A methionine on a helical face of the target lay beneath side chains from all three CDR loops of the starting nanobody. The target was ClpS from Nostocales, the adapter protein of the ATP-dependent Clp protease.

Target sequence: MSVETIEKRSTTRKLAPQYRVLLHNDDYNSMEYVVQVLMTTVPSITQPQAISIMMEAHTNGLALVITCAQEHAEFYCETLKSHGLSSTIEPDE

Starting nanobody: EVQLVESGGGLVQAGGSLRLSCAASGFTVSEGIMYWYRQAPGKEREWVAAIIIGDFTLYADSVKGRFTISRDNSKNTVYLQMNSLKPEDTAVYYCNVALKVDGRYGNHYWGQGTQVTVSS

Computed backbone of the complex, before any changes:
């Protein structure tokens, strides 16, 4: 006799996994172009924020663009790359 | 101590020009991102212009072609040349610097502001 007539339950109330979208330095694109692409790709980013992100990538080699759910992070990363920028994502630990 | 002191504001007729100055102390103007912001009565403070490493400049669309940001490292001073002024340029203008701390340009310092009034 099966003792498992009670349906299995799992907790589905989890926070979506968060990912960091990263911009890598590139010496190919103008600073103005980088700022413009950041703002059009991630609408929540203001011009001063985009300038800071661009300067961090320029001076450190790497900058955090945004932390978000995986599907959005993949979209942003792919969109940045489609405009000729260097971008990756990584889990937010 | 980081300090920014704006000057050069005043009353000017539409179509006129003004030059604002931002005298900096406690840091070198070439080491940060220097900004001009403005705040019109009843509105949120808005970004106007930036100057960064290598004298690269960026402008808000509303001022592009009319305003020029520049700096003089020997005087540790940043300027905003405002030409073809319009009544909608009436605001308090603020100098701001973002300084790099721990790899981030998140530390902002503000001046007290200078009033610009453009009459019709």
């Amino acid at each position: 006799m099966s003792v498992e007539t009670i349906e299995k339950r799992s907790t589905t109330r989890k926070l979506a996994p968060q990912y960091r979208v990263l911009l890598h330095n590139d010496d190919y694109n103008s600073m103005e172009y980088v700022v413009q692409v950041l703002m059009t790709t991630v609408p929540s980013i203001t011009q001063p924020q985009a300038i800071s992100i661009m300067m961090e990538a320029h001076t450190n080699g790497l900058a955090l663009v945004i932390t978000c759910a995986q599907e959005h992070a993949e979209f942003y990363c792919e969109t940045l790359k489609s405009h000729g920028l260097s971008s990756t994502i990584e889990p937010d630990e | 101590e980081v300090q920014l002191v704006e000057s050069g504001g005043g009353l000017v007729q539409a179509g006129g020009s003004l030059r604002l100055s931002c005298a900096a102390s406690g840091f070198t103007v070439s080491e940060g991102i220097m900004y001009w912001y403005r705040q019109a009565p009843g509105k949120e403070r808005e970004w106007v212009a930036a100057i960064i490493i290598g004298d690269f400049t960026l402008y808000a669309d509303s001022v592009k072609g009319r305003f020029t940001i520049s700096r003089d490292n020997s005087k540790n001073t940043v300027y905003l040349q405002m030409n073809s002024l319009k009544p909608e340029d009436t605001a308090v203008y603020y100098c701001n610097v973002a300084l790099k701390v721990d790899g981030r340009y998140g530390n902002h310092y503000w001046g007290q502001g200078t009033q610009v009034t453009v009459s019709s």

Every structure and outcome here was computed, and none was measured. Residues are numbered sequentially along each chain, without an antibody numbering scheme.

That methionine was the target's M55. Beside it lay the nonpolar M31, V35 and I51, flanked by the acidic E32 and E56 and the polar T59 and N60. All substitutions were made in the binder.

## Variant 1: I52K and K100H

It seemed that I52K with K100H, placed in the starting design, was very unfavorable to predicted binding. No reliable complex emerged. In CDR2, I52 had rested on the target's M55, a poor neighbor for a charge, while K100 in CDR3 had hydrogen-bonded to the target's T59 and N60. Either change could have been responsible.

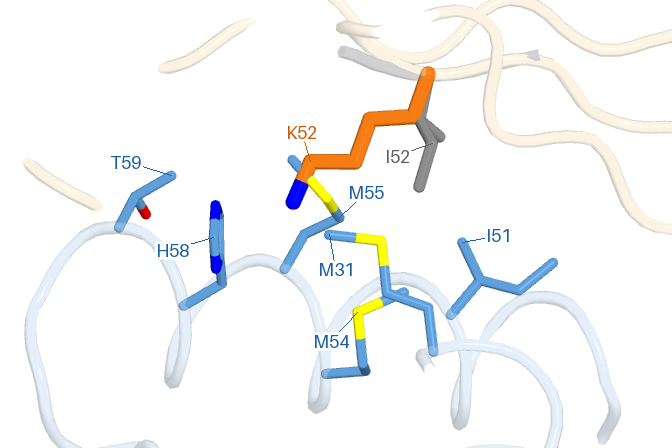
I52K laid onto the earlier pose near target M31, I51 and M55, with the old side chain gray, the new one orange and target residues blue. Each close-up shows one of several predicted models, with close polar atoms joined by dashes; the description keeps to bonds found in a majority of the models.

## Variant 2: L58R and Y105F

Modeled next were L58R and Y105F, which appeared to leave binding about the same. In CDR2, arginine gave up leucine's contact with target V35 but formed a salt bridge to E32 and a hydrogen bond to Q47. The binder's K64 lost its own bridge to E32, perhaps offsetting the gain. In CDR3, phenylalanine preserved tyrosine's contacts with target M55 and E56.

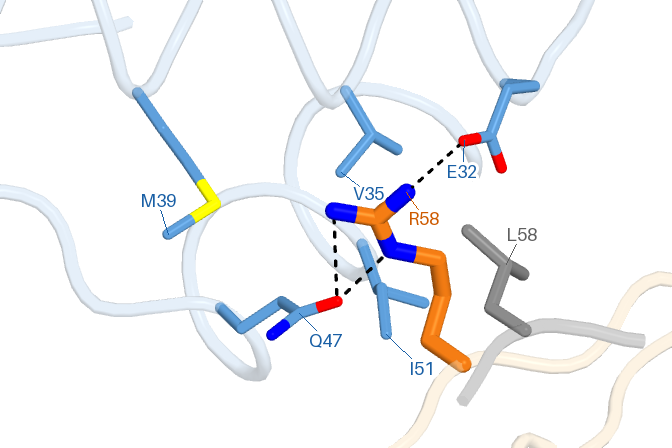
L58R beside target E32, V35, Q47 and I51.

## Variant 3: Y35R and K100D

The binder bearing Y35R and K100D was predicted to engage the target far less tightly than the running best. Its placement was uncertain. Arginine replaced a CDR1 ring lying against the target's P48, and aspartate reversed the charge at position 100, possibly unwelcome near the target's E56.

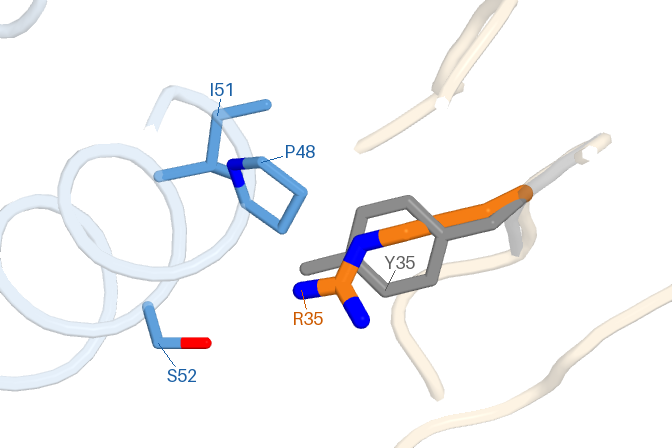
Y35R laid onto the earlier pose near target P48, I51 and S52.

## Variant 4: Y35L and Y59L

Within the binder, Y35L and Y59L scarcely altered predicted affinity. Leucine 35 only grazed the target's P48, and CDR2 position 59 lost a faint contact with the target's Q47. Neither ring seemed essential in this design.

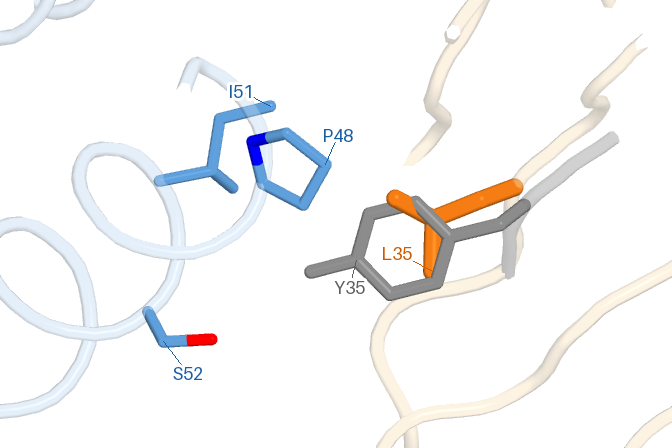
Y35L near target P48, I51 and S52.

## Variant 5: I52V and K100L

For I52V with K100L, predicted binding was higher, and this variant became the running best. The smaller valine still covered target M55, while leucine traded lysine's hydrogen bonds for packing against target T59. The binder's Y35 and Y105 gained hydrogen bonds to target S52 and T59, respectively. The pair may have let the interface settle more snugly.

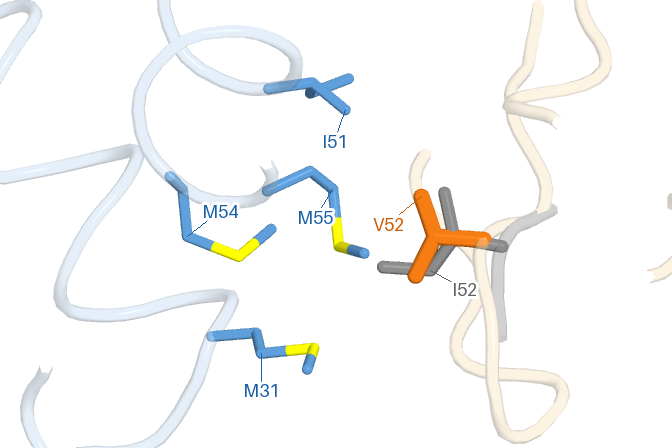
I52V among target M31, I51, M54 and M55.

## Variant 6: L100V and R104I

L100V with R104I seemed unfavorable to binding in the model. The shorter valine no longer reached target T59 consistently. Isoleucine 104, also in CDR3, still lay against target E56 but could not form arginine's salt bridge. Both losses plausibly contributed.

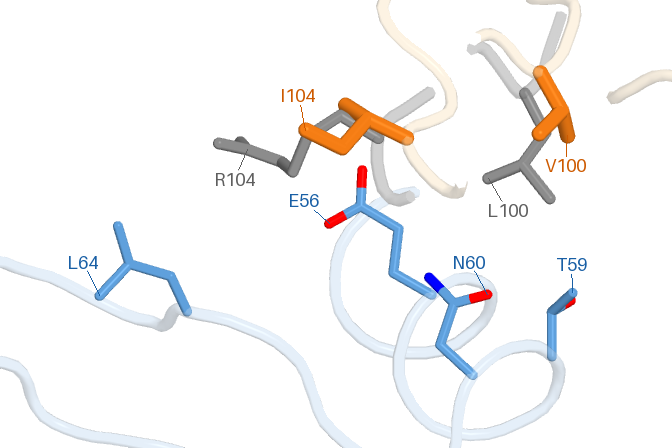
R104I and L100V near target E56, T59 and N60.

## Variant 7: L58E and Y105F

L58E and Y105F were modeled together and appeared to impair binding severely. The binder found no dependable pose. Phenylalanine had been tolerated in variant 2, which cast suspicion on glutamate: it replaced packing on target V35 and I51 with a negative charge near E32. However, Y105 now had a hydrogen bond to target T59 to lose as well.

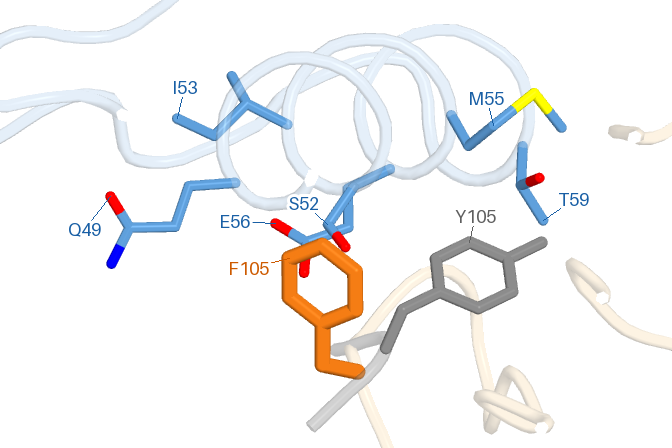
Y105F laid onto the earlier pose near target M55, E56 and T59.

## Variant 8: F56M and Y105T

With F56M and Y105T, the binder was expected to hold the target much less tightly than the running best. No convincing arrangement was found. F56 in CDR2 had lain against target M31 and E32. Methionine kept that position nonpolar, whereas threonine was probably too short to reproduce tyrosine's coverage of target M55 and E56.

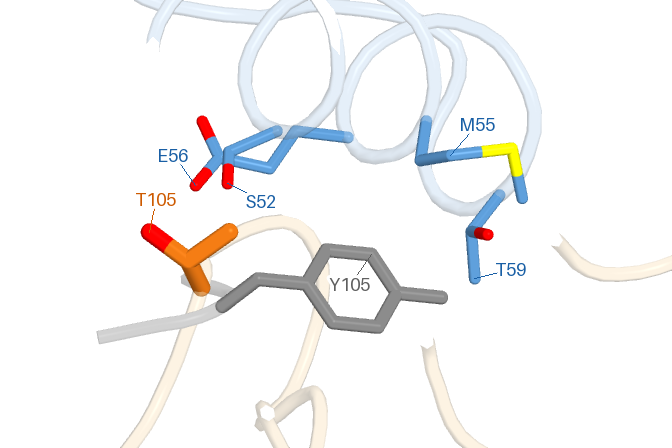
Y105T laid onto the earlier pose near target M55, E56 and T59.

## Variant 9: I33T and R104G

The I33T and R104G changes sharply decreased predicted affinity. The complex could not be modeled with confidence. Threonine brought a hydroxyl to the CDR1 position that had covered target I51 and M55, and glycine removed the side chain bridging to target E56. Their separate costs remained unknown.

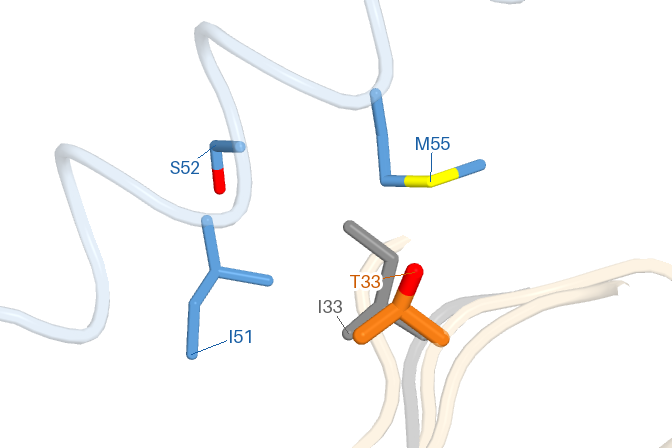
I33T laid onto the earlier pose near target I51, S52 and M55.

## Variant 10: A50P and Y105P

For A50P with Y105P, computed binding was far lower. The pose was unresolved. A50 in CDR2 had only brushed target I51, but Y105 had supplied packing and hydrogen bonds, including a backbone bond to target E56. Proline restricts the backbone and lacks an amide hydrogen, so either loop may have been distorted.

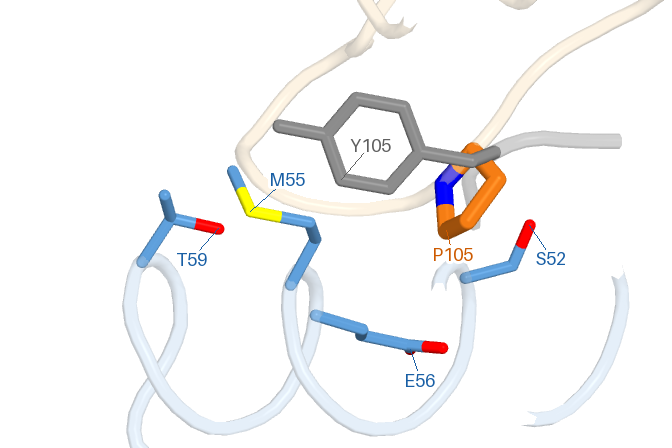
Y105P near target S52, M55, E56 and T59.

## Variant 11: Y105L and G106L

It seemed that Y105L with G106L was strongly unfavorable to predicted binding. No trustworthy pose remained. Leucine offered neither tyrosine's flat ring for target M55 nor its hydroxyl for T59. The binder's G106 had made no lasting contact, though a bulky replacement might have disturbed CDR3.

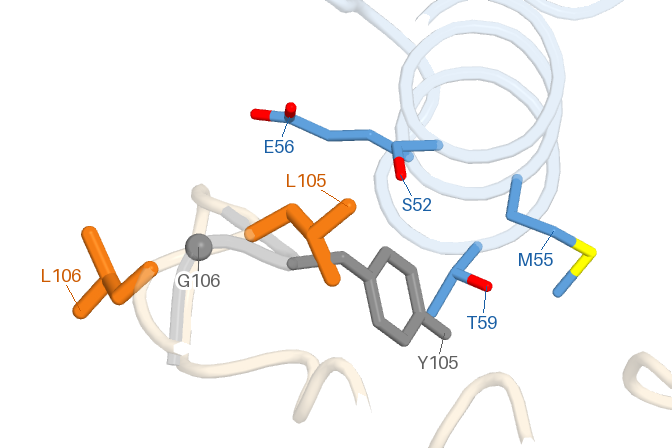
Y105L and G106L near target M55, E56 and T59.

## Variant 12: V52L and L100K

Modeled here were V52L and L100K, which appeared to weaken binding greatly. The binder could not be placed reliably. Lysine 100 had been compatible with the starting complex, so leucine 52 was the likelier cause. Unlike valine and isoleucine, it branches farther from the backbone and may have fitted poorly against target M55.

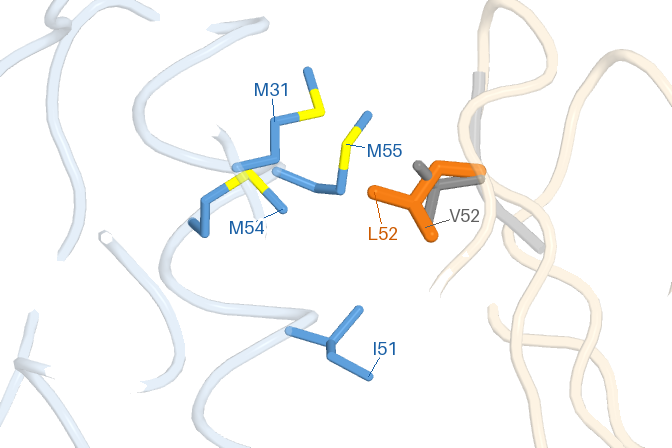
V52L among target M31, I51, M54 and M55.

## Variant 13: I53A and F56L

The binder carrying I53A and F56L was predicted to bind about as tightly as the running best. Alanine retained only slight contact with target M55, and leucine kept target M31 but lost E32. Neither CDR2 position appeared to need its original bulk.

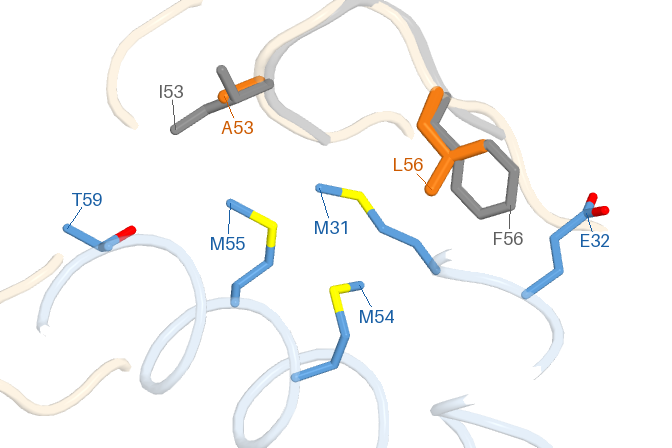
F56L and I53A near target M31, E32 and M55.

## Variant 14: F56N and Y105I

F56N and Y105I together lowered predicted affinity steeply. No credible complex resulted. Asparagine put a polar group where phenylalanine had met target M31, and isoleucine removed the ring over target M55 and E56. Every nonaromatic residue tried at 105 had so far accompanied a large loss, though always with a second substitution.

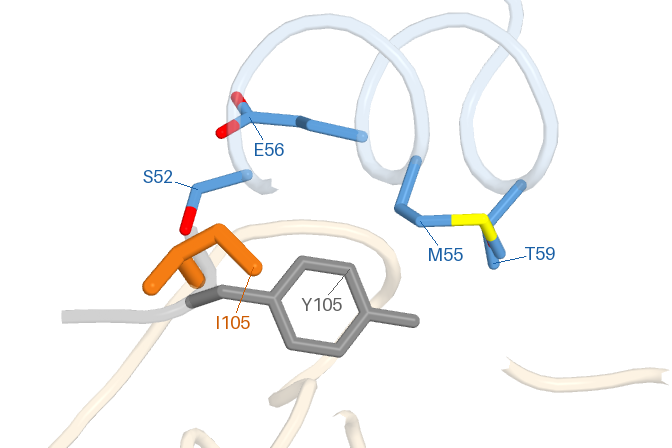
Y105I near target S52, M55, E56 and T59.

## Variant 15: F56G and L58F

For F56G with L58F, modeled binding was higher, making this the running best. Glycine 56 gave up its contacts, but phenylalanine 58 kept leucine's hold on target V35 and I51 and extended to M31, E32 and M54. The binder's I33 lost contact with target I51. Removing one ring may have made room for another, better placed on this largely nonpolar patch.

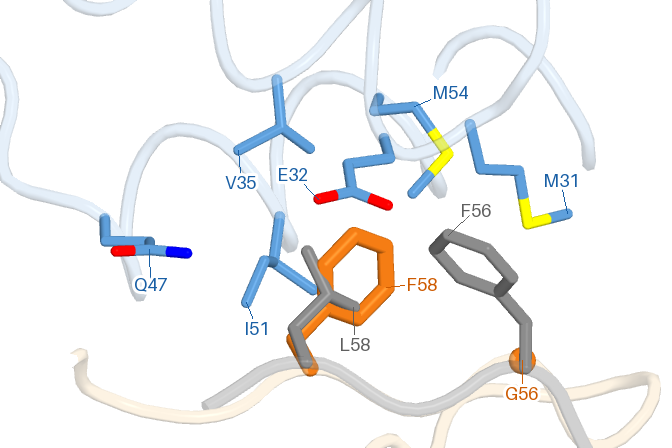
L58F and F56G near target M31, E32, V35, I51 and M54.

## Variant 16: V52I and Y105M

V52I with Y105M appeared unfavorable to predicted binding. Isoleucine kept target M55 and added M31, but methionine touched only target S52, abandoning tyrosine's contacts with M55, E56 and T59. The binder's G103 also lost its backbone hydrogen bond to target N60. A loosened CDR3 was the more likely explanation.

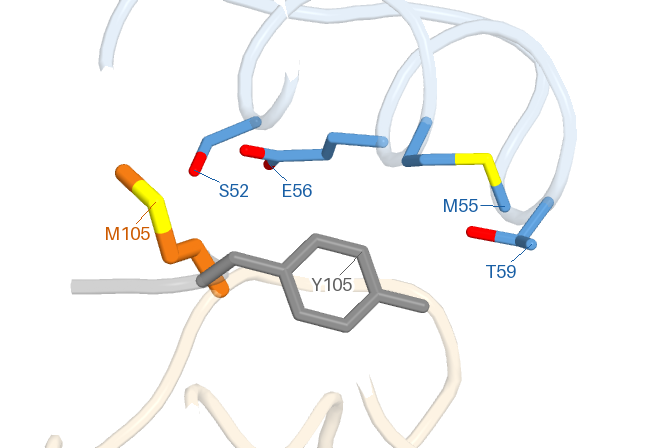
Y105M near target S52, M55, E56 and T59.

## Variant 17: I53S and G106N

In the model, I53S and G106N enhanced binding, and the variant became the running best. Serine only skimmed target M31 and M55, where isoleucine had pressed on M55, and asparagine, like glycine, made no lasting contact. The binder's I33 regained target I51, and V52 reached target M31. The new side chains' own contacts did not explain the gain, which may have been indirect.

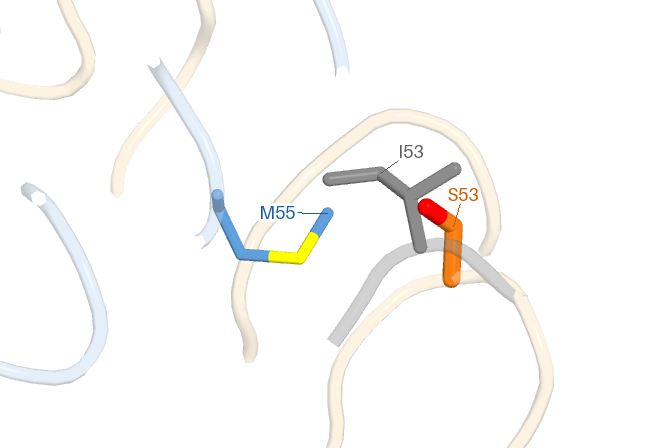
I53S beside target M55.

## Variant 18: G56S and G103D

The binder bearing G56S and G103D was expected to engage the target about as tightly as the running best. Serine firmed up a faint contact with target M31, while the binder's V52 lost that contact. Aspartate kept glycine's backbone hydrogen bond to target N60 and added packing there, without evident net benefit.

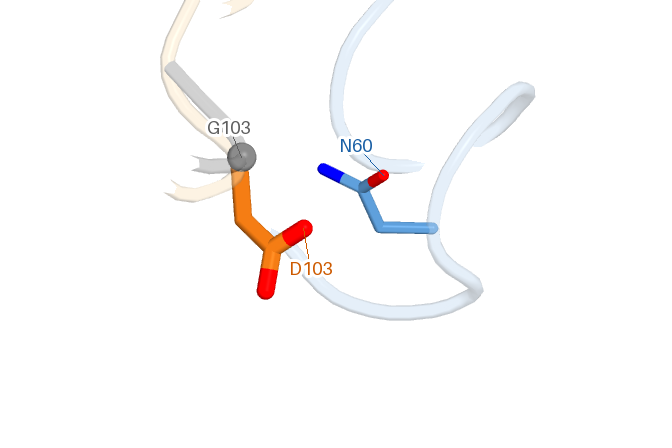
G103D beside target N60.

## The resulting design

The best design overall was variant 17, carrying I52V, I53S, F56G, L58F, K100L and G106N. It was predicted to bind far better than the starting nanobody, with a confidently modeled interface.

Final nanobody: EVQLVESGGGLVQAGGSLRLSCAASGFTVSEGIMYWYRQAPGKEREWVAAIVSGDGTFYADSVKGRFTISRDNSKNTVYLQMNSLKPEDTAVYYCNVALLVDGRYNNHYWGQGTQVTVSS

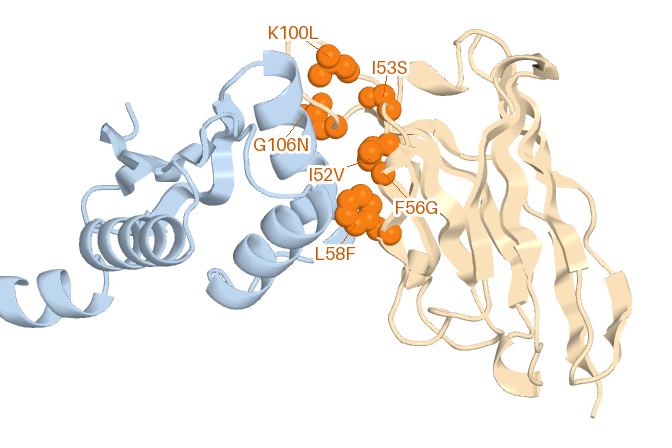
The final complex, with the target pale blue, the binder pale orange and side chains that differ from the start as orange spheres.

## What the target wanted

The predictions favored nonpolar cover for the target's M31, V35, I51, M54 and M55, supplied by isoleucine at binder position 33, compact valine at 52 and phenylalanine at 58. The framework W47 and CDR1 Y35 covered the target's P48. Binder positions 53 and 56 could be small.

In CDR3, they favored tyrosine at 105, lying over target M55 and E56 and hydrogen-bonding to T59, and arginine at 104, pairing with E56. The backbone at 103 bonded to target N60. Leucine at 100 arrived with an improvement but was not among the final design's main contacts.

The changes to avoid were nonaromatic residues at 105, lysine or leucine at 52, glutamate at 58 and loss of arginine 104. Polar replacement at 33, arginine at 35, proline at 50, and histidine or aspartate at 100 also accompanied large predicted losses. Because substitutions always came in pairs, each of these preferences remained an inference.